# Nanobody mutations against a HEPN domain-containing protein

Target, a HEPN domain-containing protein from Betaproteobacteria: MDEQPIETSQLAALETYFEDRLQEAVDALAGSGESFLSRFLRDSLAHDLKTFHTPSTDRVRPMFLKYLGRDITEGWRWNQMEPAQARAELNALARKRGSIAHRAGRPATGSATKHAVSRDDLRRHLHFIRQLVLATDAMLAE

Starting nanobody, numbered sequentially: QVQLVESGGGLVQAGGSLRLSCAASGSTSTIYSMGWYRQAPGKQRELVAAIFWTGSTNYADSVKGRFTLSRDNAKNTVYLQMNSLKPEDTAVYYCNVDYFDDYWGQGTQVTVSS

The predicted pose of the binder on its target:
Amino acid sequence: MDEQPIETSQLAALETYFEDRLQEAVDALAGSGESFLSRFLRDSLAHDLKTFHTPSTDRVRPMFLKYLGRDITEGWRWNQMEPAQARAELNALARKRGSIAHRAGRPATGSATKHAVSRDDLRRHLHFIRQLVLATDAMLAE
Amino acid sequence: QVQLVESGGGLVQAGGSLRLSCAASGSTSTIYSMGWYRQAPGKQRELVAAIFWTGSTNYADSVKGRFTLSRDNAKNTVYLQMNSLKPEDTAVYYCNVDYFDDYWGQGTQVTVSS
């Protein structure tokens, strides 16, 4: 079994984090009842989550707008980070994961691997993801 | 641990220029971003400019086009070139490094006289 990059594991954890927050919100809105609205909301989320595999901004932002009526990315602010940059950085991180998967079967062309992820890069990605989660938690607690 | 050394502040007439520098030392290999905040008396500290490990930059709207942030990776140093200075730019400027914890400089005074 090939070693899974730490970056891939970090994005999977972030995916689970967003799924859990969406599920919690739908559960709170729908309550414990079996009403048409409750079933509709739960079924709708379950369907959408089947295709929610990469936690890019382009995937996350519409989901929270749909189910919570909120643009949670407007709260993605910490230290020097502003929401627009955070949105772009999350998309770039998600694309890098896809690029790494494509590279795995690619023969060498004489150039150094552009998609190699250093230990320092993994620490930077962890920092970004941690801050993103903290900012999202703060936004959702309002 | 990261240590920050700021320099370049001072008094300048409106329309003039200053160049601030912030040199980072210590455990700098995983710095995510470096930047400048400023705080005028009685005001909240505000982000002025930041440069990220990717090379991307972010500027406050009030300084865009007048201030330029650059980085010397070999020296772990960022430079803030401040042109067309206005009295409203008067503040203490703080260097900040985003690395697992926040690290701040002591601040350097910039005073722009009319």

All structures and binding effects here are computed, so experiments might show something different.

## Step 1: S29N

The binder's Ser29, in CDR1, hydrogen-bonds through its backbone to target Arg124. What does asparagine do here?

Predicted affinity is about the same, and the starting design remains the incumbent. Asn29 keeps the bond, probably because it needs no particular side chain.

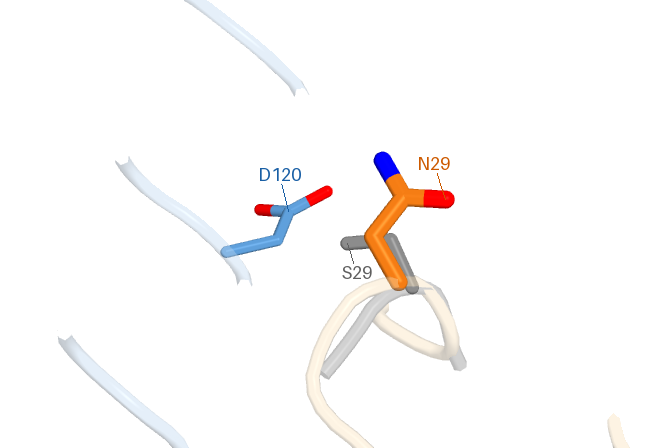
S29N near target Asp120, with the old side chain gray, the new one orange and target residues blue. In every panel, a dashed line is a polar contact in that particular model; the text counts only contacts that most of the models share.

## Step 2: F52Y

In CDR2, Phe52 rests against target Gln80, Met81 and Gln85. How does adding a hydroxyl affect the design?

Predicted affinity is far lower, so Phe52 stays. The variant has no reliable modelled placement; the site may lack room for a longer rigid side chain.

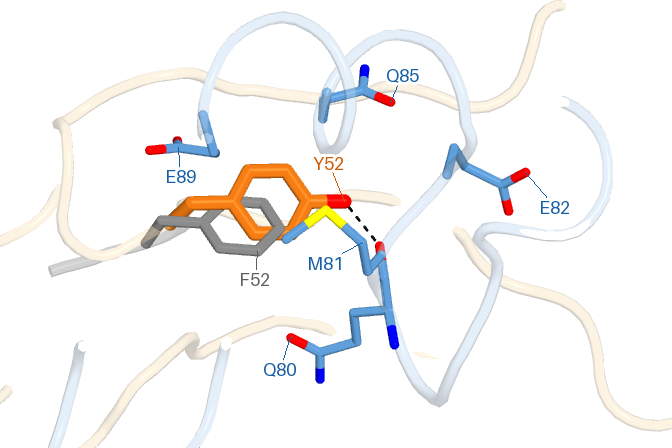
F52Y with target Gln80, Met81, Glu82, Gln85 and Glu89.

## Step 3: F52L

What if leucine instead replaces that ring against target Gln80, Met81 and Gln85?

This is a better predicted binder and becomes the incumbent. Leu52 touches target Met81, Gln85 and Glu89. The binder's Met34 backbone and Asn58 gain hydrogen bonds to target Gln80 and Gln85, respectively, although some bonds to target Asn79 disappear. Removing the ring may let neighboring residues settle closer.

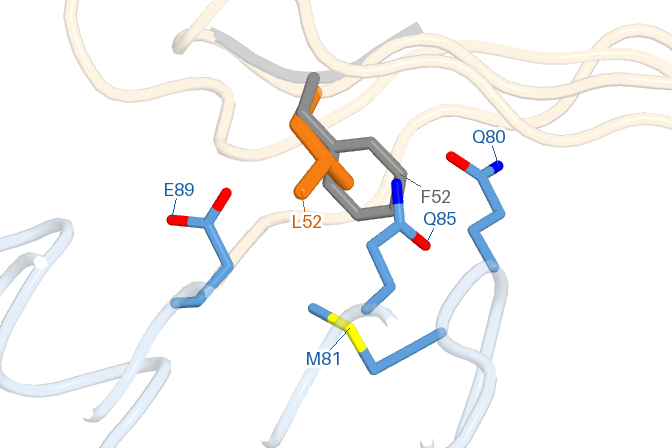
F52L with target Gln80, Met81, Gln85 and Glu89.

## Step 4: T54R

Thr54 in CDR2 hydrogen-bonds to target Glu89. How does a positively charged arginine fare beside this acid?

It is far inferior by the score and is dropped. No dependable pose emerges, but arginine may be too long for a contact that threonine makes at short range.

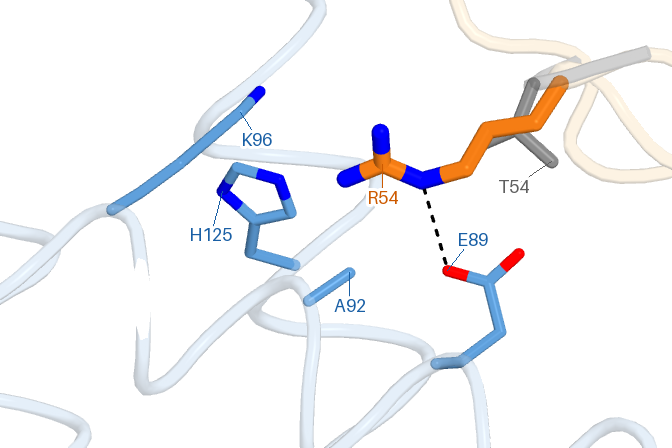
T54R with target Glu89, Ala92, Lys96 and His125.

## Step 5: S33F

Ser33 in CDR1 lies against target Gln80 and hydrogen-bonds to it. What follows from a mutation to phenylalanine?

The variant is a much poorer predicted binder, and Ser33 stays. Its placement is uncertain, but the ring cannot make serine's bond and probably crowds the target loop.

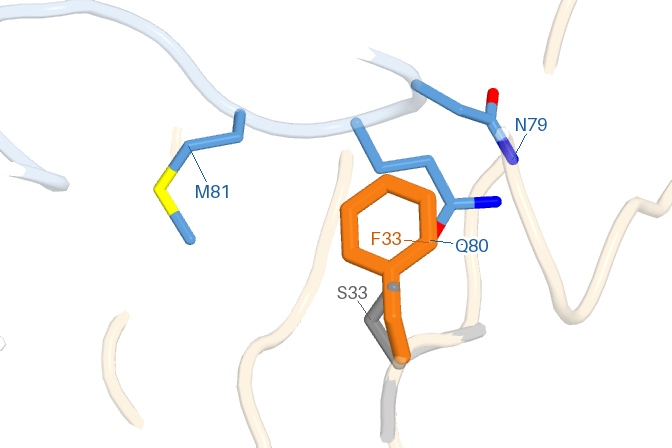
S33F overlaid on the incumbent's pose, with target Asn79, Gln80 and Met81.

## Step 6: S29N and L52R

The binder's Ser29 now hydrogen-bonds to target Asp120 as well as Arg124, while its Leu52 touches target Met81, Gln85 and Glu89. What do asparagine and arginine do together?

Predicted affinity is higher, and both enter the incumbent. Asn29 keeps serine's bonds and also nestles against target Asp120. Arg52 hydrogen-bonds to the target's Gln80 backbone while lying along Met81 and Gln85. Target Glu89 trades its bond with binder Thr54 for one with Tyr32. Since S29N alone changes little in step 1, arginine's flexible stem and hydrogen-donating tip are the likelier cause.

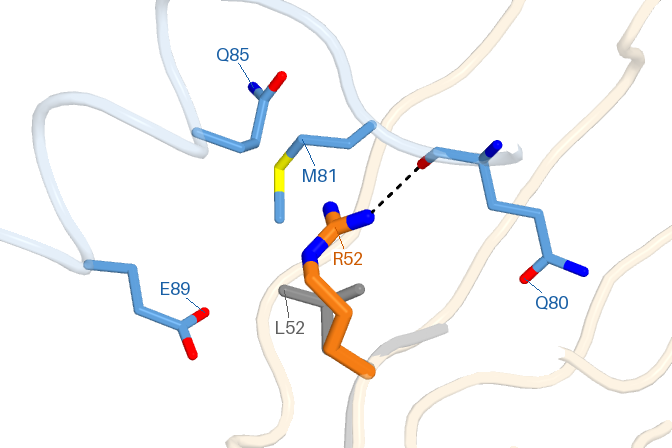
L52R with target Gln80, Met81, Gln85 and Glu89.

## Step 7: F100P

Phe100 in CDR3 only grazes target His127 and Arg130. What happens with proline?

The design is superior by the score and becomes the incumbent. Pro100 makes no lasting target contact, and binder Ile31 and Asp102 lose hydrogen bonds to target Arg124 and Asn79, respectively. The contacts do not explain the gain; proline may stiffen the loop in a useful shape.

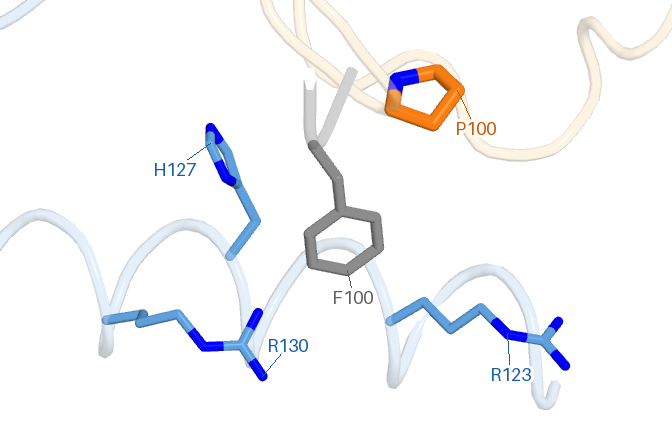
F100P with target Arg123, His127 and Arg130.

## Step 8: W53D and T54N

In CDR2, Trp53 covers target Asp121, Arg124 and His125, while Thr54 now just brushes target Glu89. How do aspartate and asparagine compare?

Predicted affinity is much lower, and neither is kept. No trustworthy pose results. Losing tryptophan's broad surface and putting an acid near target Asp121 are plausible causes, though the mutations' effects cannot be separated.

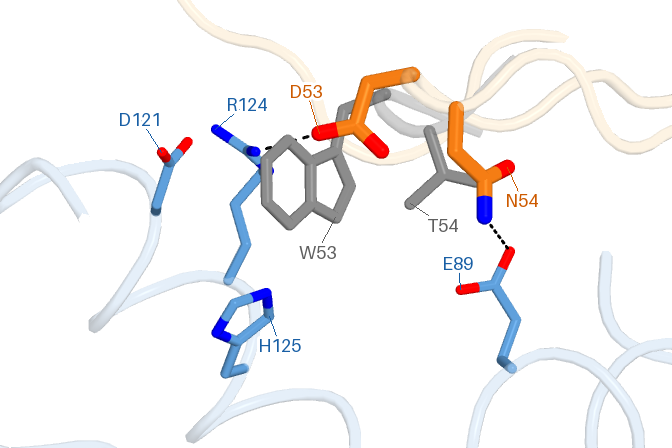
W53D and T54N with target Glu89, Asp121, Arg124 and His125.

## Step 9: R52K and D98L

Binder Arg52 bonds to the target's Gln80 backbone and touches Met81 and Gln85; Asp98 in CDR3 hydrogen-bonds to target Asn79 and His127. What comes of substituting lysine and leucine?

The pair makes a far poorer predicted binder and is discarded. The complex is not modelled reliably. Leucine cannot supply aspartate's bonds, and lysine may not reproduce arginine's geometry, so either could be responsible.

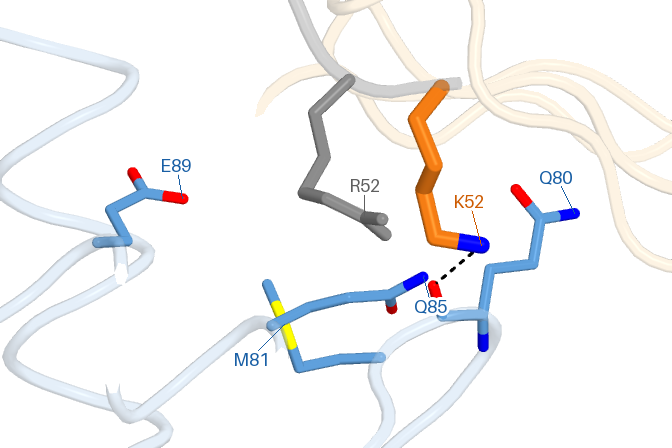
R52K with target Gln80, Met81, Gln85 and Glu89.

## Step 10: N29I

Binder Asn29 touches and hydrogen-bonds to target Asp120, and its backbone bonds to target Arg124. How does isoleucine do?

It is far inferior by the score, so Asn29 stays. With no settled pose, one can only infer that a branched, nonpolar side chain suits this charged patch less than serine or asparagine does.

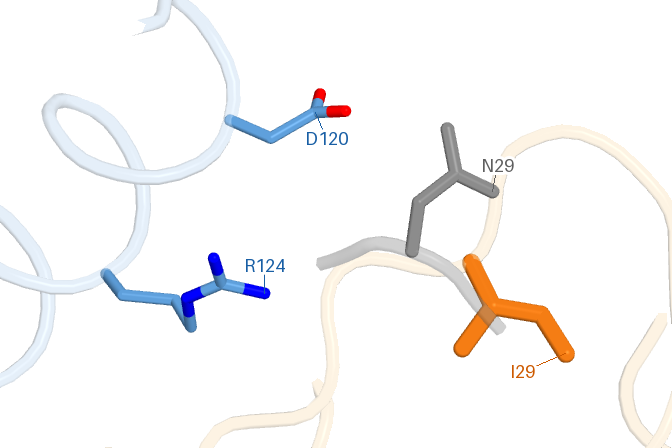
N29I overlaid on the incumbent's pose, with target Asp120 and Arg124.

## Step 11: R52F

Binder Arg52 still bonds to the target's Gln80 backbone and lies along Met81 and Gln85. What does restoring phenylalanine do?

Predicted affinity is lower, and Arg52 is retained. The ring touches all three target residues but offers no hydrogen bond, and binder Asp98 loses its bond to target His127. Packing alone apparently does not replace these polar contacts.

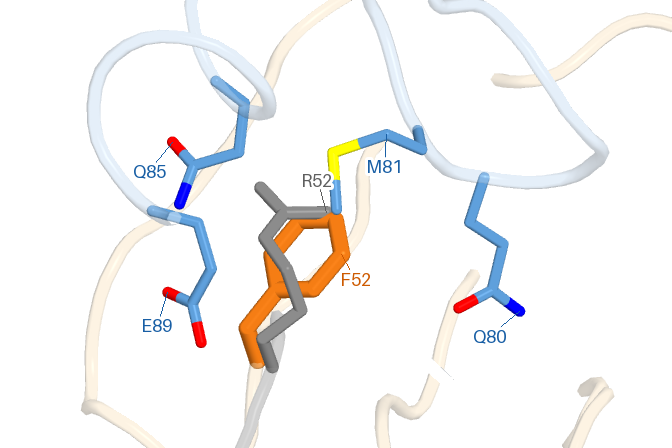
R52F with target Gln80, Met81, Gln85 and Glu89.

## Step 12: G35S

Gly35 in CDR1 has only faint contact with target Gln80. What is the effect of serine?

This is a poorer predicted binder, so Gly35 remains. Ser35 touches and hydrogen-bonds to target Gln80, but binder Met34 and Asn96 lose their backbone bonds to that residue, and Asn96 also loses target Asn79. Although binder Ile31 regains its bond to target Arg124, the disturbed network seems to matter more.

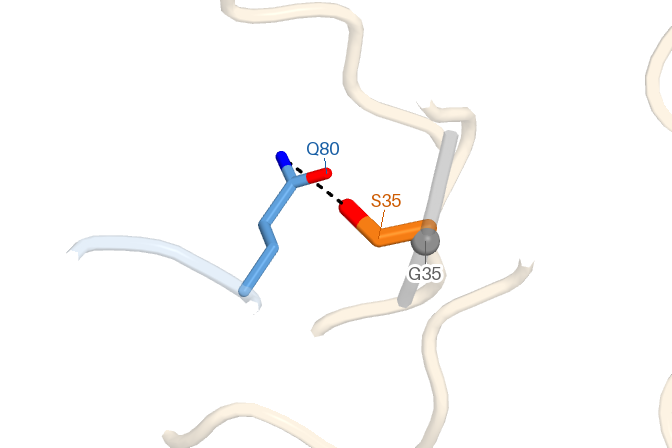
G35S with target Gln80.

## Step 13: T30A

Thr30 in CDR1 sits against target Asp120. Does trimming it to alanine matter?

The two designs are about level by the score, and the incumbent stands. Ala30 makes the same contact, suggesting that threonine's extra atoms add little.

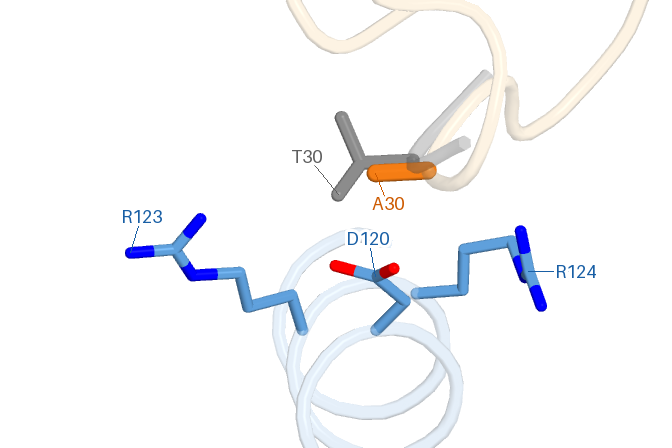
T30A with target Asp120, Arg123 and Arg124.

## Step 14: V97Q

Val97 in CDR3 scarcely meets target Asn79 and Gln80. What does a longer, polar glutamine bring?

Predicted affinity is far lower, and Val97 stays. No convincing pose is found, and valine's slight contacts do not explain the drop. It may support the loop that positions binder Asn96 and Asp98.

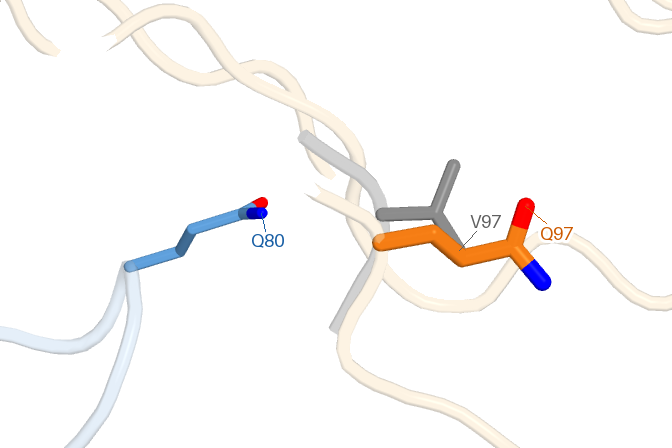
V97Q with target Gln80.

## Step 15: A50K and N96T

Ala50 in CDR2 abuts target Gln80, and Asn96 in CDR3 hydrogen-bonds to target Asn79 and Gln80. How does the design respond to lysine and threonine?

It becomes a much poorer predicted binder, and both mutations are dropped. Its docking is uncertain. Lysine could crowd target Gln80, threonine could break the bonding network, or both.

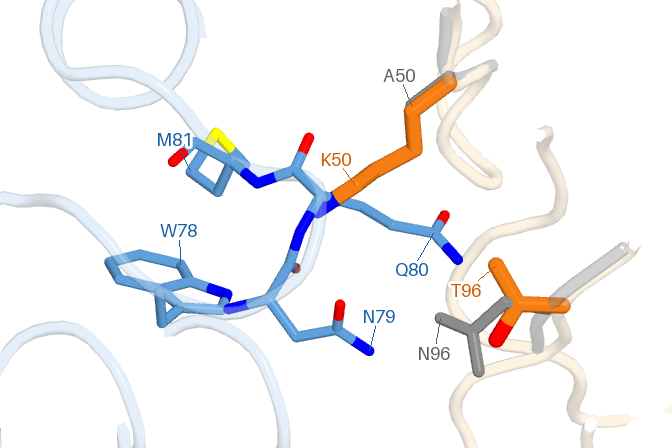
A50K and N96T overlaid on the incumbent's pose, with target Trp78, Asn79, Gln80 and Met81.

## Step 16: N29S

Binder Asn29 leans on target Asp120 and bonds to both it and target Arg124. What happens on returning to serine?

Predicted affinity is essentially unchanged, and the incumbent keeps Asn29. Ser29 loses the packing but preserves both bonds, which again points to Arg52 as the source of the gain in step 6.

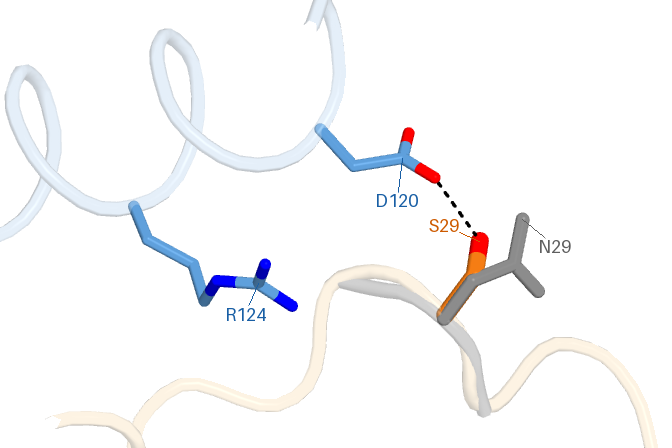
N29S with target Asp120 and Arg124.

## The design with S29N, F52R and F100P

The best design, from step 7, is a far better predicted binder than the start: QVQLVESGGGLVQAGGSLRLSCAASGSTNTIYSMGWYRQAPGKQRELVAAIRWTGSTNYADSVKGRFTLSRDNAKNTVYLQMNSLKPEDTAVYYCNVDYPDDYWGQGTQVTVSS

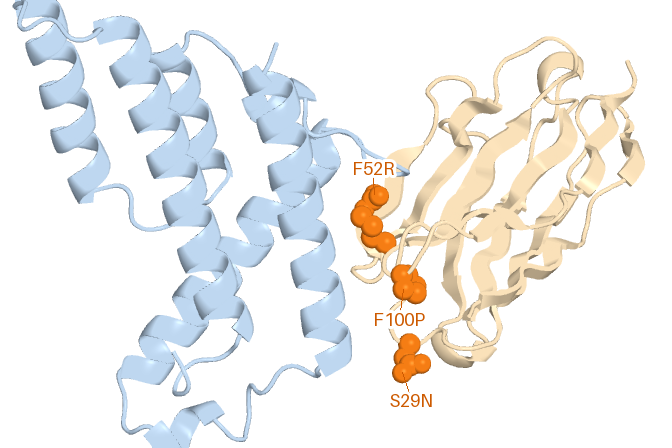
The whole final complex, with the target pale blue, the binder pale orange and side chains that differ from the start as orange spheres.

The predictions favor a binder that surrounds the target's Asn79 and Gln80 loop with hydrogen bonds, here from binder Ser33, Tyr37, Asn58, Asn96, Asp98 and the Met34 backbone. Nearby, they favor small residues at binder positions 33 and 35, and possibly 50. At binder position 52, arginine does best, apparently by combining packing with a bond to the target backbone; leucine also outranks phenylalanine, while tyrosine fares badly.

Along the target helix from Asp120 to Phe128, the modelled interface rests on the binder's aromatic Tyr32 and Trp53, with a small polar serine or asparagine at 29. Binder position 30 tolerates alanine, and CDR3 does better with Val97 and Pro100 despite their scant contact. The predictions argue against isoleucine at 29, arginine at 54, glutamine at 97, and any added bulk or hydrogen bond that disturbs the network around target Gln80.